# A nanobody's interface with PA4608

The target was the cyclic diguanosine monophosphate-binding protein PA4608 of Pseudomonas aeruginosa.

Target sequence: MSDQHDERRRFHRIAFDADSEILQGERRWEVLLHDVSLHGILVGQPQDWNGDPQRPFEARLYLGLDVLIRMEISLAWARDGLLGFECQHIDLDSISHLRRLVELNLGDEELLERELALLVSAHDD

Starting nanobody, numbered sequentially along the chain: QLQLVESGGGLVQAGGSMRLSCAASRNIIGIVVGWHRQAPGKQRELVAKIFFQVTYYADSVKGRFTISRDNTKNTVYLQMNSLKVEDTAVYYCAALDGDEAETYWGQGTQVTVSS

Backbone model:
């Protein structure tokens, strides 16, 4: 019984382990990842943010030292210290990784909701 | 193409300290760099990584290990303090380059902690 809780927490911690950055041209911003899906990405606004909202960006999510997800994204909104981006294009390798990441997070969120119902909320745009 | 060369491993008594170095063949700014380790009969595990100024540590080493980077030398360091026998493993430097979408690995360096 308790072993499943520990296993699910390990998967959840792996998902929190994503180093993330947004790129536009030669500009790069390290960002805190809040949420990701096939539709887009939610990040904390970096302190030196000056991205051009009229041009596309690239998101890069690094999972550990061996998995990379790259997405072409557009800024959809900026509010309350957060940036919401919509996914415009994603390559096949990144789709495969993102699908697996979403499946693991959905499993973790469903497990946590069954057991806790309090601590995990999706922050969507 | 990125080559990584680890150094600094060896034999150390429990409670001791050791510093590993990972020298990269080119600039590592904006590249995720860190260490995995693999003990005999166990799965390889992420130990620590650094991306710009953000660091990560496995729970088993947090508070004892410190990862740092010297961008002028293209080198990443792992300072390992309060070493335990269970830290015995081959330590592999790895780097994940977002432009090439590829992970590069060093050949590994043995760390042996004796009681």
């Amino acid at each position: 019984m308790s072993d499943q809780h520990d296993e699910r927490r390990r998967f959840h911690r792996i998902a929190f382990d994503a180093d993330s950055e947004i790129l536009q041209g030669e500009r790069r911003w390290e960002v805190l990842l809040h949420d990701v899906s096939l539709h887009g990405i939610l990040v904390g606004q970096p302190q030196d943010w000056n991205g051009d909202p009229q041009r596309p960006f690239e998101a890069r999510l690094y999972l550990g030292l061996d998995v990379l997800i790259r997405m072409e994204i557009s800024l959809a909104w900026a509010r309350d210290g957060l940036l919401g981006f919509e996914c415009q294009h994603i390559d096949l390798d990144s789709i495969s990784h993102l699908r697996r990441l979403v499946e693991l997070n959905l499993g973790d969120e469903e497990l946590l909701e069954r057991e806790l119902a309090l601590l995990v909320s999706a922050h969507d745009d | 193409q990125l080559q990584l060369v680890e150094s600094g491993g060896g034999l150390v008594q429990a409670g001791g300290s050791m510093r590993l170095s990972c020298a990269a063949s080119r600039n590592i700014i904006g590249i995720v760099v860190g260490w995995h380790r693999q003990a005999p009969g166990k799965q390889r595990e992420l130990v620590a990584k650094i991306f710009f100024q953000v660091t990560y540590y496995a729970d088993s080493v947090k508070g004892r290990f410190t990862i740092s980077r010297d961008n002028t030398k293209n080198t990443v360091y792992l300072q390992m303090n309060s070493l335990k026998v269970e830290d015995t493993a081959v330590y592999y430097c790895a780097a994940l380059d977002g432009d090439e979408a590829e992970t590069y690995w060093g050949q590994g360096t043995q760390v042996t902690v004796s009681s």

All structures and outcomes here were computed, and none has been confirmed by experiment.

## The loops near target Arg28 and Tyr62

The first variant carried p.Gly30Asn in CDR1, where the glycine backbone hydrogen-bonded to target Arg28. For this binder, the substitution was predicted to be binding-neutral. Asn30 rested against that arginine, which gained a salt bridge to binder Asp99, while binder Phe52 left target Glu30. Gains and losses may have cancelled, and the starting design remained the current lead.

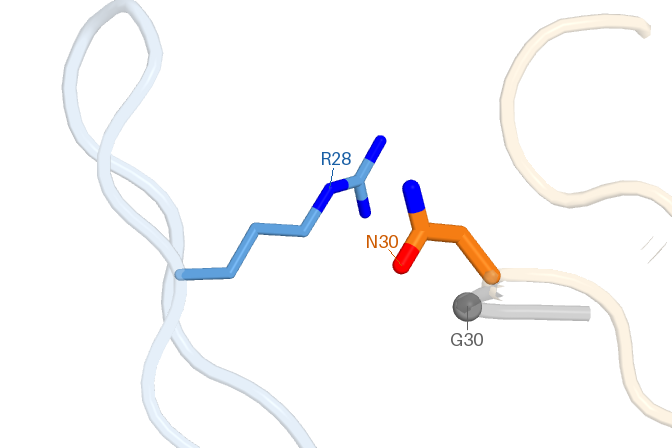
The p.Gly30Asn site and target Arg28, with the old residue gray, the new one orange and the target blue. In every panel, a dashed line is a polar contact in that particular model; the text counts only contacts that most of the models share.

The next variant combined p.Val32Tyr in CDR1 with p.Leu96Tyr and p.Gly98Arg in CDR3. Binder Val32 and Leu96 both touched target Tyr62 and Leu65, Leu96 also reached target Asp66 and Leu68, and the Gly98 backbone bonded to target Arg70. In the model, the trio left the binder far worse at binding, and it was dropped. No reliable pose emerged. Crowding by larger side chains is plausible, but no single substitution can be blamed.

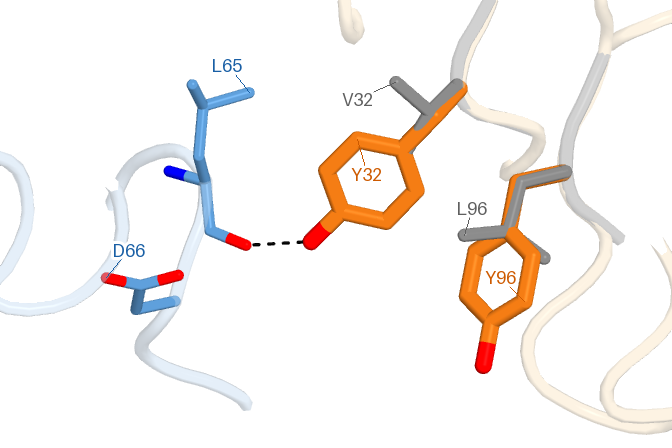
The p.Leu96Tyr and p.Val32Tyr sites with target Leu65 and Asp66, the old binder overlaid on the new pose.

Another combination joined p.Ile31Gly and p.Val33Gln in CDR1 with p.Gln53Ala in CDR2. Ile31 had no consistent target partner, while Val33 grazed target Leu65 and Gln53 grazed target Glu30. The predicted direction for binding was upward, and this variant became the current lead.

The Gly31 backbone hydrogen-bonded to target Tyr62, while Gln33 and Ala53 stayed marginal. Binder Phe51, Phe52 and Asp99 gained contacts with target Ser20, Glu21 and Arg28, respectively. Binder Gly30 lost its hydrogen bond, and binder Leu46 and Lys49 eased off target Leu65. Glycine's flexibility may have let the loop resettle, although its contribution was not isolated.

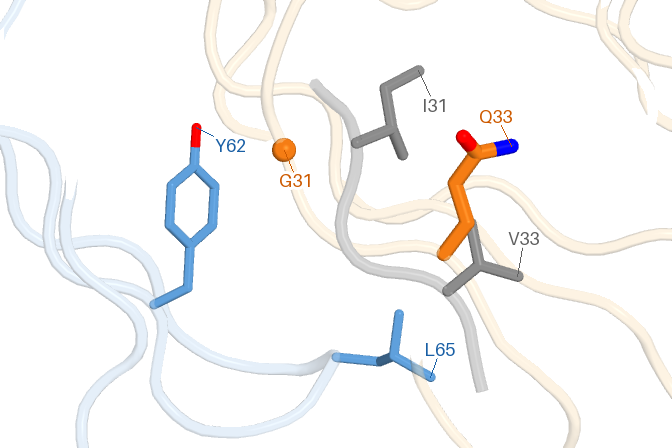
The p.Ile31Gly and p.Val33Gln sites with target Tyr62 and Leu65.

## CDR3 along target Leu65 to Arg70

In CDR3, p.Thr103Tyr replaced a threonine that hydrogen-bonded to the backbone of target Leu65. This variant was modelled as a worse binder than the current lead and was set aside. Tyr103 lay against target Asp66 and Val67 and bonded to the backbone of target Leu68, while binder Leu46 and Lys49 returned to target Leu65. The short threonine's bond perhaps anchored the loop better than these replacements.

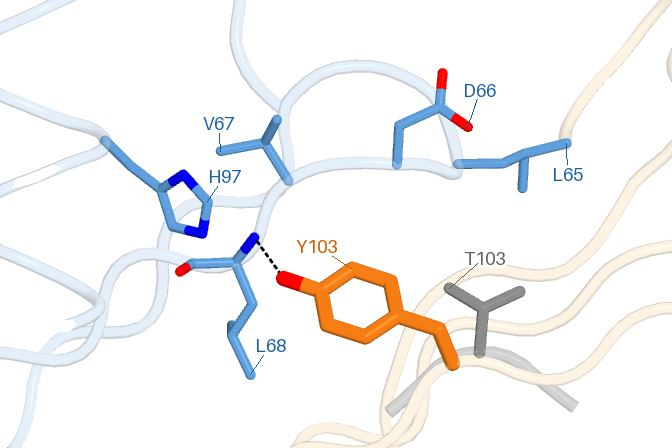
The p.Thr103Tyr site with target Leu65, Asp66, Val67, Leu68 and His97.

Nearby, p.Ala101Asn altered a residue that only brushed target Leu68 and Arg70. Computed binding moved neither up nor down, so alanine stayed. Asn101 made fuller contact with both, but the cost of taking a polar amide out of water may have offset that gain.

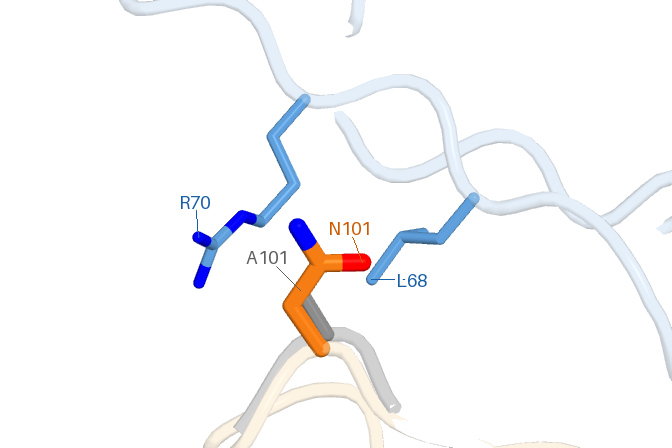
The p.Ala101Asn site with target Leu68 and Arg70.

## Around target Glu30, Arg28 and Arg70

In CDR2, p.Val54Arg replaced a valine at the edge of contact with target Glu30. The substitution was predicted to help binding and joined the current lead. Arg54 formed a salt bridge with that glutamate, probably because its long, positive side chain could reach and complement a charge that valine could not.

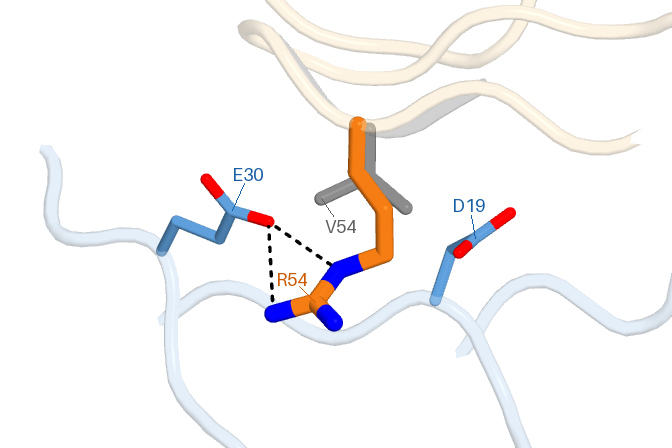
The p.Val54Arg site with target Asp19 and Glu30.

In CDR1, p.Ile29Ala shortened a side chain that leaned on target Arg28. In the model, it appeared to leave the binder no better or worse, and it was not kept. Ala29 scarcely reached the arginine, suggesting that the isoleucine's packing contributed little.

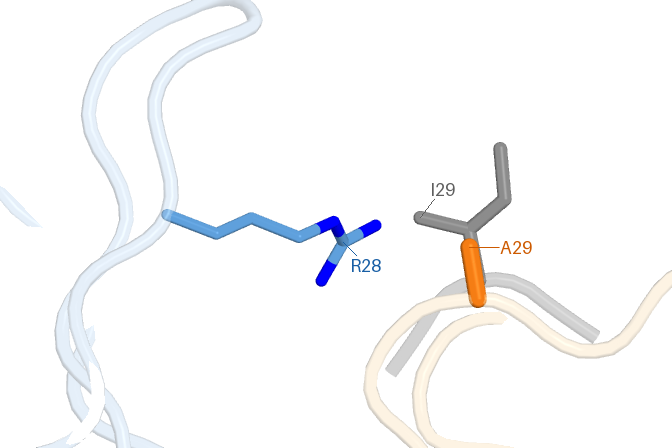
The p.Ile29Ala site with target Arg28.

A CDR3 variant combined p.Asp99Gln, p.Ala101Gln and p.Thr103Tyr. Asp99 had salt bridges to target Arg28 and Arg60 and a backbone hydrogen bond to target Arg70. Ala101 skimmed target Leu68 and Arg70, and Thr103 held the backbone of target Leu65. The predicted direction for binding was downward, leaving the current lead unchanged.

Gln99 kept the backbone bond but traded the salt bridges for a hydrogen bond to target Arg60. Gln101 bonded to target Arg70 and Asp91, while binder Tyr103 and Arg44 engaged target Asp66. Losing the charge pairing and the threonine anchor may have outweighed these additions. Since p.Thr103Tyr had been unfavorable alone, the glutamines' share was uncertain.

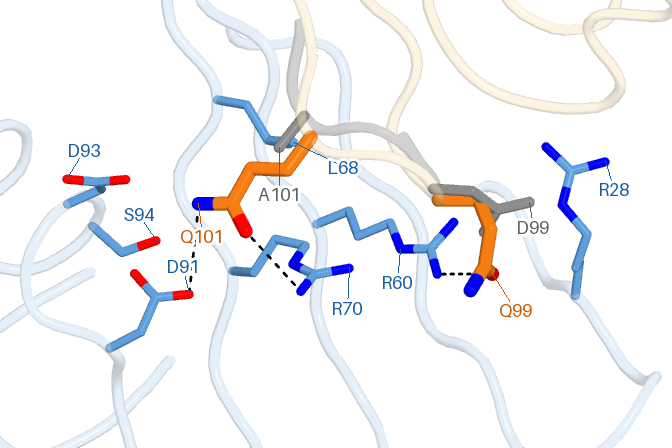
The p.Ala101Gln and p.Asp99Gln sites with target residues including Arg28, Arg60, Leu68, Arg70 and Asp91.

Next came p.Gly30Trp in CDR1 with p.Leu96Gly and p.Ala101Trp in CDR3. Gly30 lightly touched target Glu21, Arg28 and Tyr62, Leu96 nestled against target Tyr62, Leu65, Val67 and Leu68, and Ala101 bordered target Leu68 and Arg70. The variant was predicted to be a far worse binder than the current lead and was discarded. It could not be placed on the target with confidence, so contacts offered no explanation. Removing the leucine, adding bulky tryptophans, or both could have been responsible.

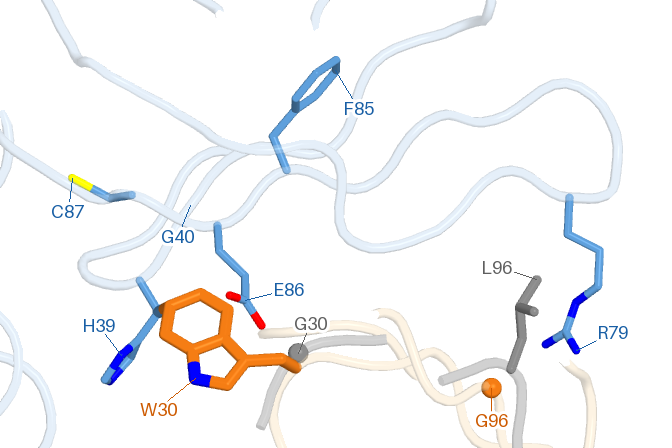
The p.Gly30Trp and p.Leu96Gly sites with target His39, Gly40, Arg79, Phe85, Glu86 and Cys87, the old binder overlaid on the new pose.

With p.Ile29Tyr, an aromatic ring replaced the CDR1 isoleucine resting on target Arg28. Modelled binding held about level, and isoleucine was retained. Tyr29 made only glancing contact with the arginine. Like the alanine result, this suggested a position tolerant of different sizes.

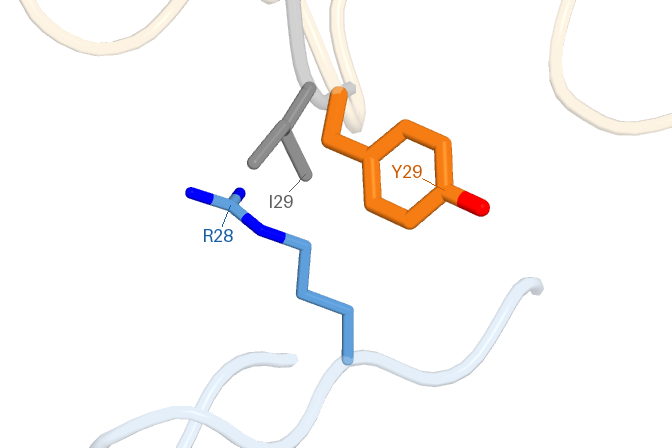
The p.Ile29Tyr site with target Arg28.

The substitution p.Gly30Asn then recurred, with Gly30 now only loosely touching target Glu21, Arg28 and Tyr62. For this binder, it was predicted to help binding, and it entered the current lead. Asn30 hydrogen-bonded to target Arg28. That arginine also gained a bond to the backbone of binder Ile29 and contact with binder Phe52, while losing its salt bridge to binder Asp99. Context probably explains the contrast with the first variant: there asparagine displaced a hydrogen bond, whereas here it added one.

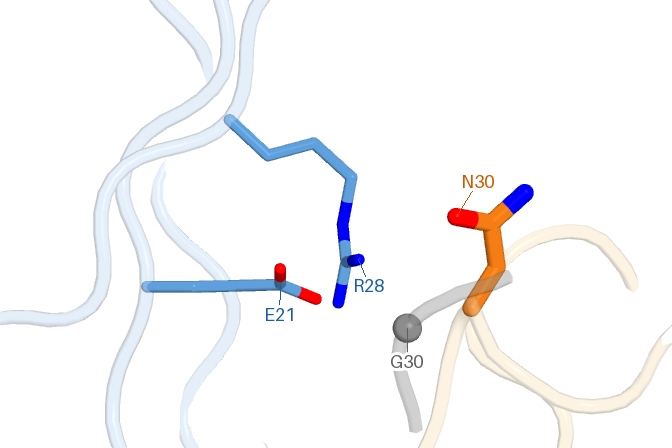
The p.Gly30Asn site with target Glu21 and Arg28.

In CDR2, p.Phe52Tyr added a hydroxyl to a ring lying against target Glu21, Arg28 and Glu30. In the model, the binder appeared no better or worse for it, so phenylalanine stayed. Tyr52 hydrogen-bonded to target Glu21, and binder Asn30 to target Arg60. Meanwhile, target Arg28 lost both the ring contact and its bond to binder Ile29, likely making an even trade.

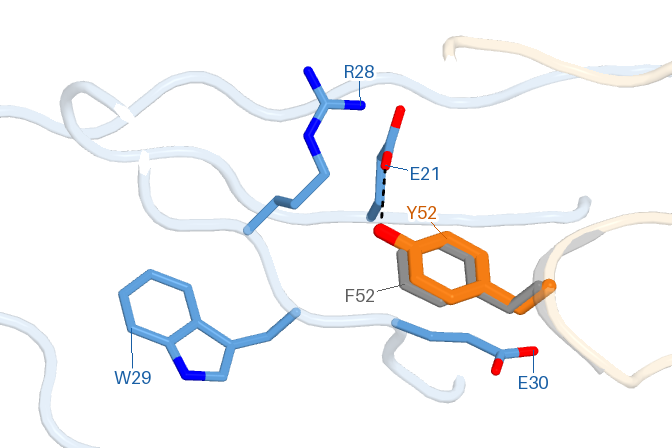
The p.Phe52Tyr site with target Glu21, Arg28, Trp29 and Glu30.

## The surface around target Leu65 and Tyr62

At the base of CDR3, p.Ala94Tyr enlarged a residue that just reached target Leu65. The variant was computed to be a far worse binder than the current lead and was rejected. Binder Tyr94 and Trp105 now pressed on that leucine, while binder Val32 and Leu46 lost it and binder Ile29 lost its bond to target Arg28. The large ring probably disrupted the recess that had accommodated the target leucine.

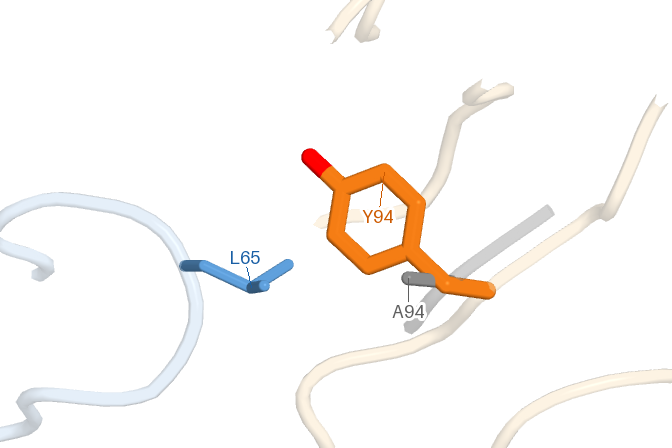
The p.Ala94Tyr site with target Leu65.

In CDR2, p.Phe51Asp replaced a ring spanning target Asp19, Ser20, Glu21, Glu30 and Tyr62. Relative to the current lead, predicted binding moved sharply downward, and phenylalanine was kept. Asp51 sat close to the negative charges of target Asp19 and Glu30, and binder Phe52 shifted from target Glu21 and Glu30 to target Trp29. Charge repulsion likely compounded the loss of aromatic packing.

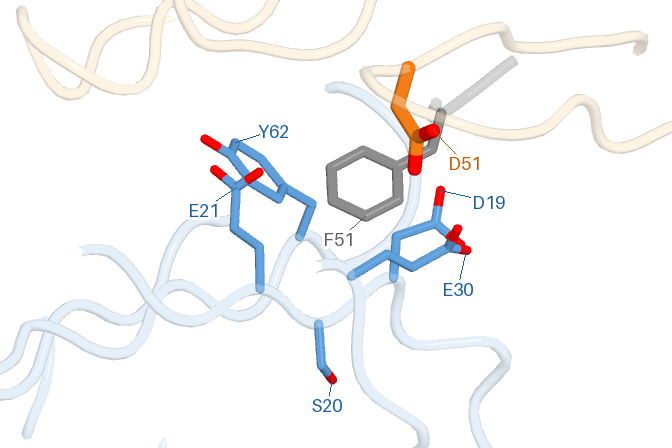
The p.Phe51Asp site with target Asp19, Ser20, Glu21, Glu30 and Tyr62.

## The whole interface

The best design carried p.Gly30Asn, p.Ile31Gly, p.Val33Gln, p.Gln53Ala and p.Val54Arg. It was predicted to bind far better than the start, through a confidently modelled interface.

Final sequence: QLQLVESGGGLVQAGGSMRLSCAASRNIINGVQGWHRQAPGKQRELVAKIFFARTYYADSVKGRFTISRDNTKNTVYLQMNSLKVEDTAVYYCAALDGDEAETYWGQGTQVTVSS

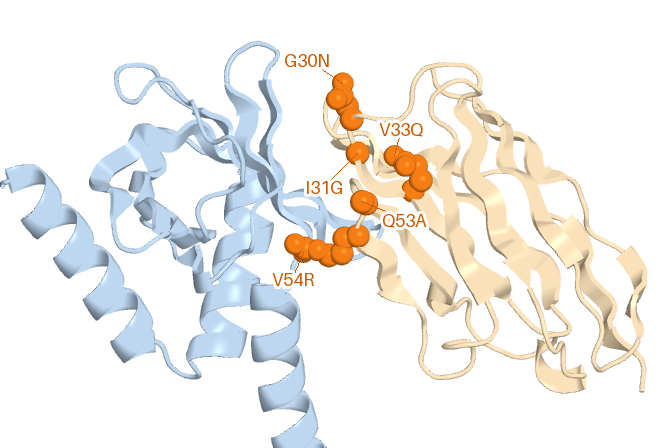
The final complex, with the target pale blue, the binder pale orange and side chains that differ from the start as orange spheres.

Against this target, the predictions favor surrounding target Leu65 and Tyr62 with packing side chains. Binder Val32 and Leu96 met both, framework His36 and Leu46 met the leucine, and aromatic Phe51 met the tyrosine. Around that core, they favor matched polar partners on the binder: positive Lys49 and Arg54 for target Asp19 and Glu30, negative Asp99 for target Arg60, and short Thr103 for the backbone of target Leu65. Binder Asn30 suited target Arg28 once the other retained substitutions were present.

Binder positions 29, 52 and 101 tolerated the single substitutions tried, without predicted gain. The predictions disfavor negative charge at binder position 51, tyrosine at 94 or 103, and combinations that replace Leu96 while adding bulk elsewhere in the loops.